# Designing a minibinder for a Uma2 family endonuclease

The target is a Uma2 family endonuclease from Acetobacteraceae, possibly one domain of it.

Target sequence: MSAALALAPPLTLEEFLAWEPRQDCQYEWDGVQPVAMVGGTYAHAELANRVYDALRAALRGTPCSVIRTDLRVMTAENSRVRYPDLVVTWSPIHPADRTMPAPVFILEVLSETTGATDRGTKRREYAALPSLARYVMLAQDAPIAVVCDRAGSFEERQEHAALELPEFGLTLPLTDLYEGLLPG

The site is mostly loops, around target Pro63, Trp90 to His94, Pro130 to Ala133 and Pro166 to Phe168, with a few strand residues alongside. The binder is a helical protein of 69 residues.

Starting design: MLKEIAKKDNLTSEETVELFRQVFELAANPEEAPLANEIMTILIEKEFKDPAKFRELIIEGWKKYKAEQ

Backbone model:
């Protein structure tokens, strides 16, 4: 396969799904075009890792699966492909699956390049997932969690003290979560 | 049949636990996973207003499923 063919953009979701596994990095599909996923800062990676570790510990011995970035989340009535920083499901996952079944919880760490339009679009997409109970966005530069949950019709609510995940029996004080990651 | 049961108003905790147990049984077969996910979605929409209670019930259903394996 030539480099030119490997880089040619797919025109449809079906073409994207066949095309993406042949690439050297992950791409999202925004309904129109592939969007390459880029690396983040240490704070981005570490915040996501800390939440992942806490969830893995809290969910030990349960059927709940916590996945970083590697499985597709199909959104917008299966017309778009996303890779949030962290996804949780209670549903069993077959080892060969490439798509996350019945996402219950999604977390993203906001990057400096995330625009307000992109943030709102993803929030609406995730809110439309029938299985999703909670969507959380963590700021990188302040100990702030923006929480959207089904009980609040996925309206944004800022939390400054703790990330509370009672569906997983977990409360994460933000001072602990951000320890050593904020400037000053 | 299971979808209709899951949609009933006023499910008891015992009924909800049994539905979760059956969801895990269905989901163990890849061909039944879509149905299992539909039932899970119905239960989330009905029961998730009390997330701590939801967690208790789904874990109990899982434990019962495992005990029967």
């Amino acid at each position: 396969m030539s480099a030119a063919l490997a880089l040619a953009p797919p025109l449809t979701l079906e073409e994207f799904l066949a095309w993406e596994p042949r690439q050297d990095c992950q791409y999202e599909w925004d309904g129109v075009q592939p969007v390459a996923m880029v690396g983040g800062t240490y704070a981005h990676a570490e915040l996501a890792n800390r939440v992942y570790d806490a969830l893995r510990a809290a969910l030990r011995g349960t059927p709940c699966s916590v996945i970083r970035t590697d499985l597709r989340v199909m959104t917008a009535e299966n017309s778009r492909v996303r890779y949030p920083d962290l996804v949780v499901t209670w549903s069993p996952i077959h080892p060969a699956d490439r798509t996350m079944p019945a996402p219950v919880f999604i977390l993203e760490v906001l990057s400096e390049t995330t625009g307000a339009t992109d943030r709102g679009t993803k929030r609406r997409e995730y809110a439309a997932l029938p299985s999703l109970a909670r969507y959380v966005m963590l700021a990188q530069d302040a100990p702030i969690a923006v929480v959207c949950d089904r009980a609040g019709s996925f309206e944004e609510r800022q939390e400054h003290a703790a990330l509370e995940l009672p569906e997983f029996g977990l409360t994460l004080p933000l001072t602990d979560l951000y320890e050593g990651l904020l400037p000053g | 049949m299971l979808k209709e049961i899951a949609k009933k108003d006023n499910l008891t905790s015992e009924e909800t636990v049994e539905l979760f147990r059956q969801v895990f049984e269905l989901a163990a077969n890849p061909e039944e996973a879509p149905l299992a996910n539909e039932i899970m979605t119905i239960l989330i929409e009905k029961e998730f207003k009390d997330p701590a209670k939801f967690r208790e019930l789904i874990i109990e259903g899982w434990k019962k499923y495992k005990a029967e394996q």

Every structure and binding effect here is computed, not measured. Each trial mutates the binder and is compared with the current lead, the best design so far, which is initially the starting design.

## Across the binding face

Trial 1. What does Thr41Glu + Ile44Tyr + Phe48Lys + Ile58Met do?

Result: The variant ranks far worse and has no reliable pose. In the lead, Thr41 in helix 3 rests on target Pro130, Phe48 in a loop on target Ala133, and Ile58 in helix 4 on target Trp90, while Ile44 only grazes the site. New charges may suit these nonpolar partners poorly, but no mutation can be singled out.

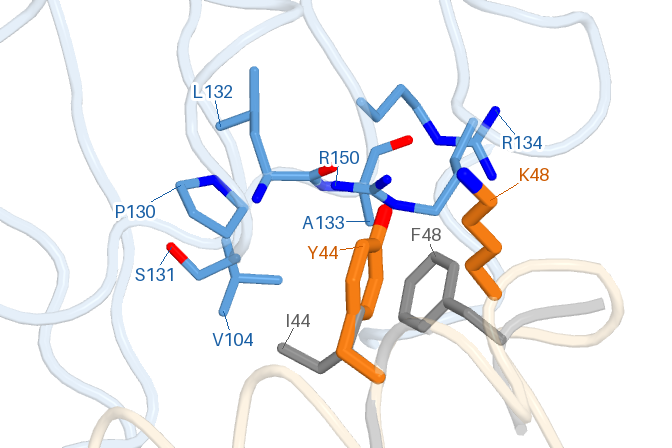
Ile44Tyr and Phe48Lys, laid onto the earlier pose near target Val104 and Pro130 to Arg134, with old side chains gray, new ones orange and target residues blue. In every panel, a dashed line is a polar contact in that particular model; the discussion ignores those that don't recur across predictions.

Trial 2. How does Phe24Val + Ala27His + Met40Tyr + Glu45Ile fare?

Result: It is expected to be a far weaker binder, with no trustworthy placement. Phe24 and Ala27 in helix 2 originally lie against target Pro63 and Pro92, respectively; the other two residues make only marginal contact. Losing a ring and crowding a small position are both plausible costs.

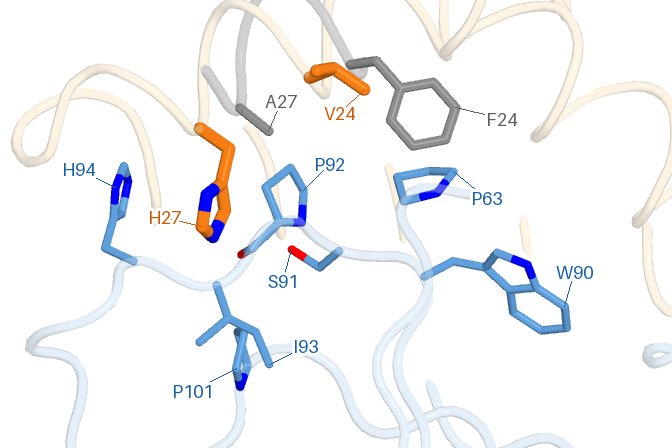
Ala27His and Phe24Val near target Pro63 and Trp90 to His94.

Trial 3. What follows from Glu45Arg + Pro51Arg?

Result: The modelled interaction gets far weaker, and the pose becomes uncertain. In the lead, Glu45 brushes target Pro130, and Pro51 in helix 4 sits against target Pro166 and Glu167. Two long, positive side chains may fit badly here, despite the nearby glutamate.

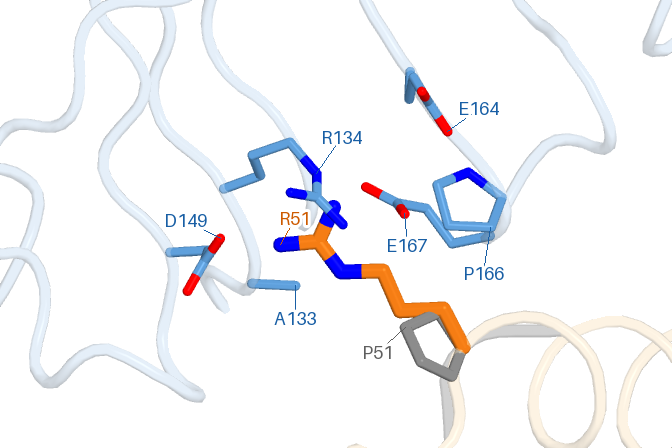
Pro51Arg, laid onto the earlier pose near target Arg134, Pro166 and Glu167.

Trial 4. How does Phe24Ile + Arg55Asn compare?

Result: This pair ranks far worse, without a dependable pose. It removes the ring on target Pro63 and the long helix 4 side chain that lies along target Glu167, Phe168 and Gly169. Either replacement may lack the necessary reach.

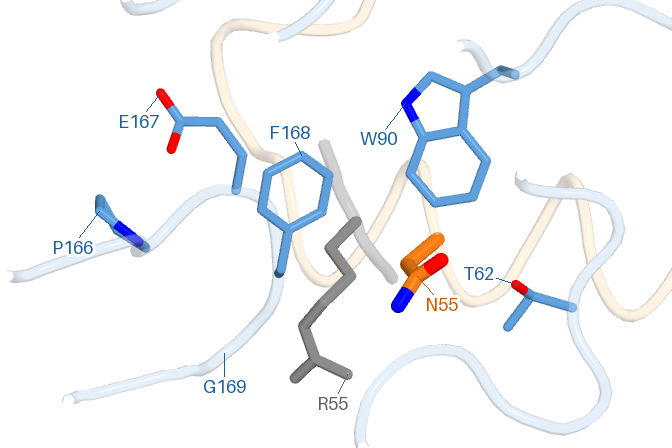
Arg55Asn near target Glu167, Phe168 and Gly169.

## Around target Trp90 and Ser91

Trial 5. What is the effect of Asn37Asp in helix 3?

Result: The ranking is about the same, so the lead stays. The asparagine's hydrogen bond to target Ser91 gives way to faint contact with target Ser91 and Ala102, suggesting that this bond contributes little.

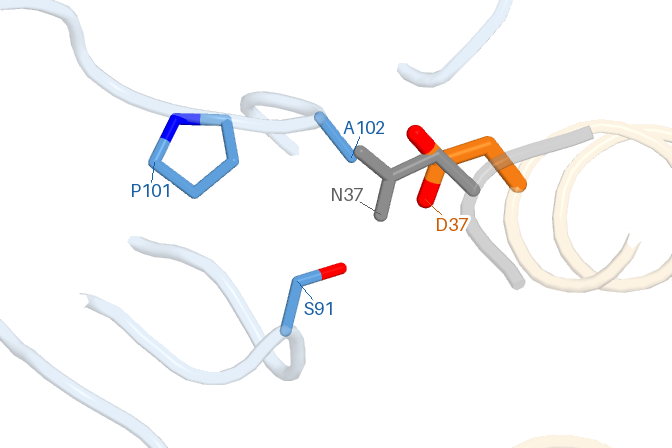
Asn37Asp beside target Ser91, Pro101 and Ala102.

Trial 6. What happens with Ile58Asn in helix 4?

Result: A far weaker binder is expected, and the model cannot place it with confidence. Isoleucine offers a branched hydrocarbon surface to the indole ring of target Trp90. A polar amide is probably a poor substitute for that packing.

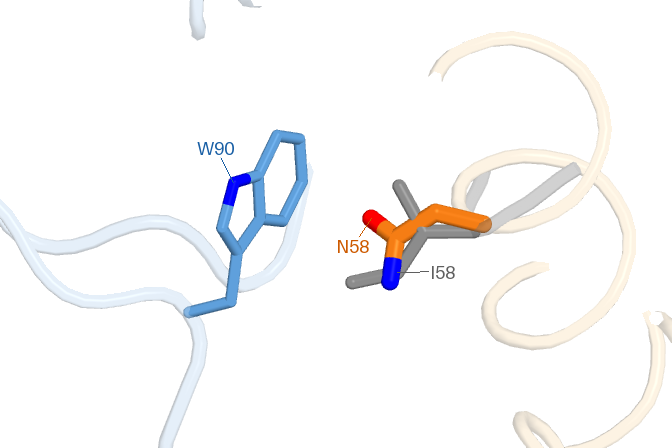
Ile58Asn, laid onto the earlier pose beside target Trp90.

Trial 7. What does Phe24Tyr in helix 2 do?

Result: The modelled interaction gets stronger, and this becomes the current lead. Tyrosine keeps the contact with target Pro63, adds one with target Pro92, and hydrogen-bonds to the backbone of target Trp90. Aromatic rings pack well against prolines, and the added hydroxyl probably helps anchor this one.

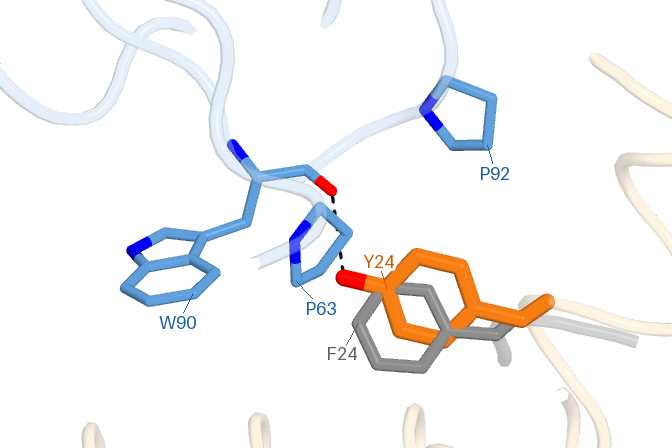
Phe24Tyr among target Pro63, Trp90 and Pro92.

## Helix 3 and its neighbours

Trial 8. How does Ile44Gln fare?

Result: It ranks far worse. Ile44 presses against target Ser131 in the lead, whereas glutamine only skims target Trp90, Ala102 and Ser131. In this setting, a flexible polar side chain seems to fill the space less well.

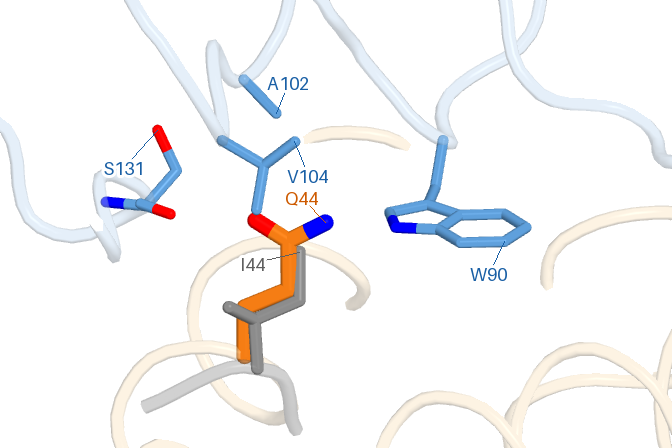
Ile44Gln near target Trp90, Ala102, Val104 and Ser131.

Trial 9. What comes of Met40Leu + Glu45Gln?

Result: The variant is expected to be a stronger binder, and both mutations join the lead. Leu40 settles onto target Trp90 and Ser91, which methionine hardly reached. Glu45 lay against target Pro130; Gln45 hydrogen-bonds to that residue's backbone and contacts target Arg150. Unlike a charged carboxylate, its amide can donate a hydrogen bond.

Other contacts shift too. Ile44 gains target Val104, Phe48 trades target Ser131 and Leu132 for Arg134 and Glu167, and Ala27 loses a backbone hydrogen bond to target His94. Either mutation, or both, could account for the gain.

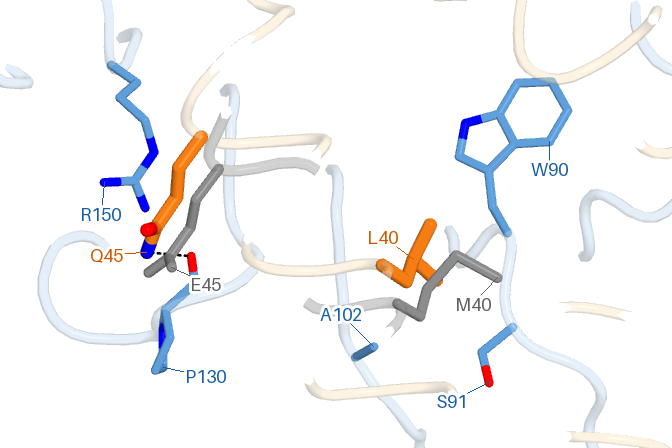
Met40Leu and Glu45Gln near target Trp90, Ser91, Pro130 and Arg150.

Trial 10. What does Ile44Gln do in this new background?

Result: The modelled interaction gets far weaker, and no convincing pose emerges. Ile44 now touches both target Val104 and Ser131, and glutamine on its own apparently cannot replace that packing.

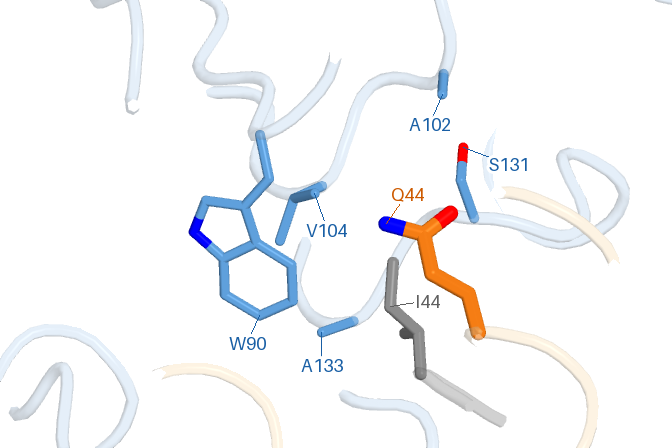
Ile44Gln near target Trp90, Val104 and Ser131.

Trial 11. How does Ile44Thr + Phe48Tyr + Arg55Tyr + Ile59Thr compare?

Result: The combination ranks far worse. Thr44 loses target Val104 and scarcely meets Ser131, while Thr59 in helix 4 keeps target Trp90 but loses Thr62. Tyr48 keeps target Ala133 and swaps Arg134 and Glu167 for Arg150. Tyr55 retains the arginine's partners and adds target Trp90.

Elsewhere, Tyr24 loses target Pro92, Gln45 trades packing on target Arg150 for Pro130, and Trp62 gains a hydrogen bond to the backbone of target Gly61. Shrinking two isoleucines may outweigh the additions, though the mutations cannot be separated.

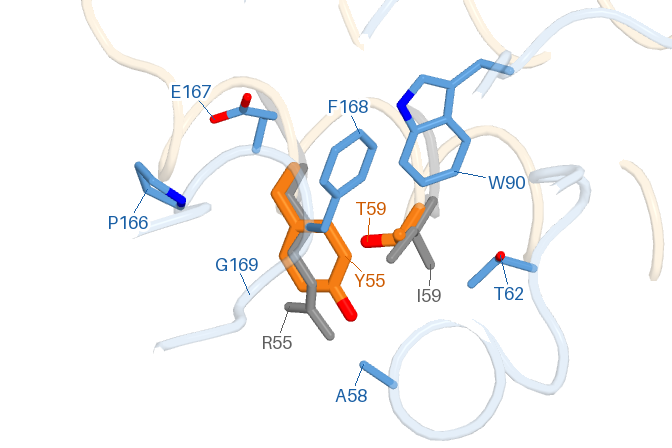
Arg55Tyr and Ile59Thr near target Thr62, Trp90 and Glu167 to Gly169.

Trial 12. What is the effect of Ile39Val in helix 3?

Result: The modelled interaction is essentially unchanged, and the lead stands. Neither side chain makes lasting contact with the target, which probably explains why losing one carbon matters so little.

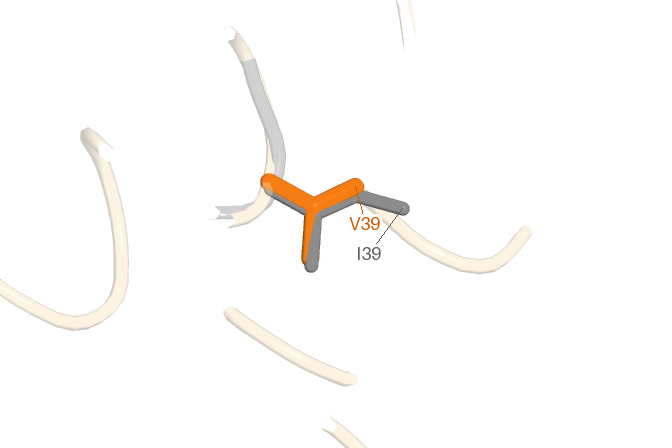
Ile39Val, with no target residue close enough to be drawn.

## Helices 4, 3 and 2

Trial 13. What happens with Ala52Met in helix 4?

Result: It ranks about level with the lead and is not kept. Methionine lies against target Pro166, which alanine only grazed, but the extra contact brings no evident benefit.

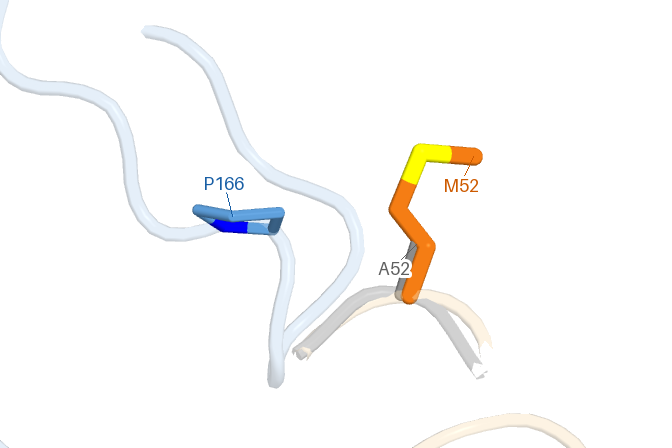
Ala52Met beside target Pro166.

Trial 14. What does Asn37Asp + Ile44Gln + Glu47Leu + Phe54Ala do?

Result: This variant ranks better, and all four mutations are carried forward. Asp37 keeps the hydrogen bond to target Ser91. Gln44 only brushes target Trp90 and Val104, Ala54 gives up the phenylalanine's contact with target Trp90, and position 47 stays clear of the target. Gln45 trades packing on target Arg150 for Pro130, while Phe48 returns from target Arg134 and Glu167 to Ser131 and Leu132.

These contacts do not explain the gain. Ile44Gln alone ranks far worse in both earlier backgrounds, so its effect may depend on its companions. Perhaps removing the bulky Phe54 lets the helices settle differently, but no trial isolates this.

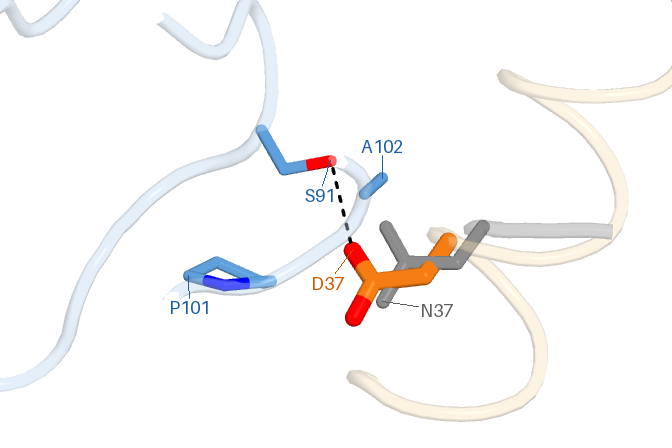
Asn37Asp beside target Ser91, Pro101 and Ala102.

Trial 15. How does Tyr24Val in helix 2 fare?

Result: It is expected to be a far weaker binder, so the lead stays. Valine makes no stable target contact, losing both target prolines, Pro63 and Pro92, and the hydrogen bond to the backbone of target Trp90. The need for a ring here may also contribute to the outcomes of trials 2 and 4.

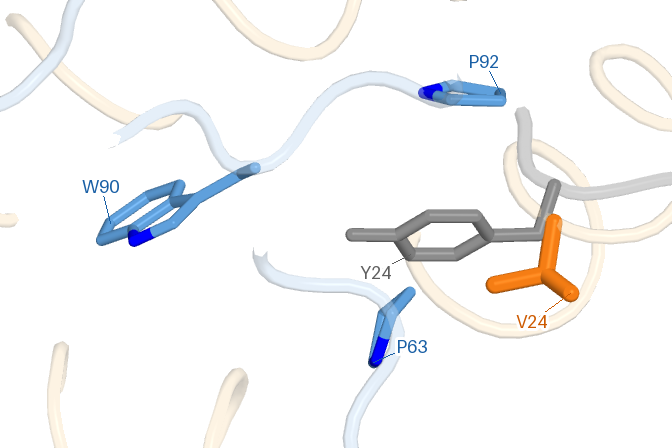
Tyr24Val among target Pro63, Trp90 and Pro92.

## The whole interface

The best design comes from trial 14 and carries Phe24Tyr + Asn37Asp + Met40Leu + Ile44Gln + Glu45Gln + Glu47Leu + Phe54Ala. It ranks far better than the start, with a confidently predicted interface.

Final design: MLKEIAKKDNLTSEETVELFRQVYELAANPEEAPLADEILTILQQKLFKDPAKARELIIEGWKKYKAEQ

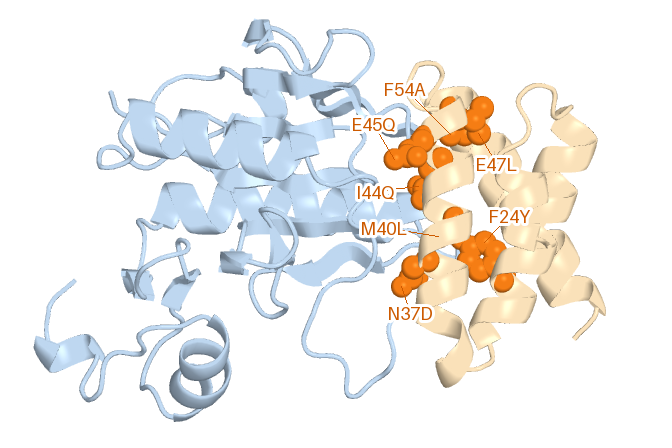
The final complex, with the target pale blue, the binder pale orange and side chains that differ from the start as orange spheres.

## What this target wants from a binder

The predictions favor an aromatic ring at binder position 24, with tyrosine the best tried, to meet target Pro63 and Pro92 and bond to the Trp90 backbone. They also favor nonpolar packing on target Trp90, supplied by Leu40, Ile58 and Ile59, although Phe54 can go in the right combination. Leu40 is favored together with Gln45, whose amide reaches the backbone of target Pro130.

The top-ranked design also keeps Ala27 and Pro30 against target Pro92 and His94, Thr41 and Phe48 along target Pro130 to Ala133, Pro51 and Arg55 along target Pro166 to Gly169, and Trp62 on target Thr62 and Pro63. None of these is tested alone. Position 37 accepts asparagine or aspartate, and the mutations tried at 39 and 52 make little difference.

The predictions argue against valine at 24, asparagine at 58, and glutamine at 44 as a lone mutation. Adding positive residues at 45, 48 or 51 also looks unpromising, though that evidence comes only from combined mutations.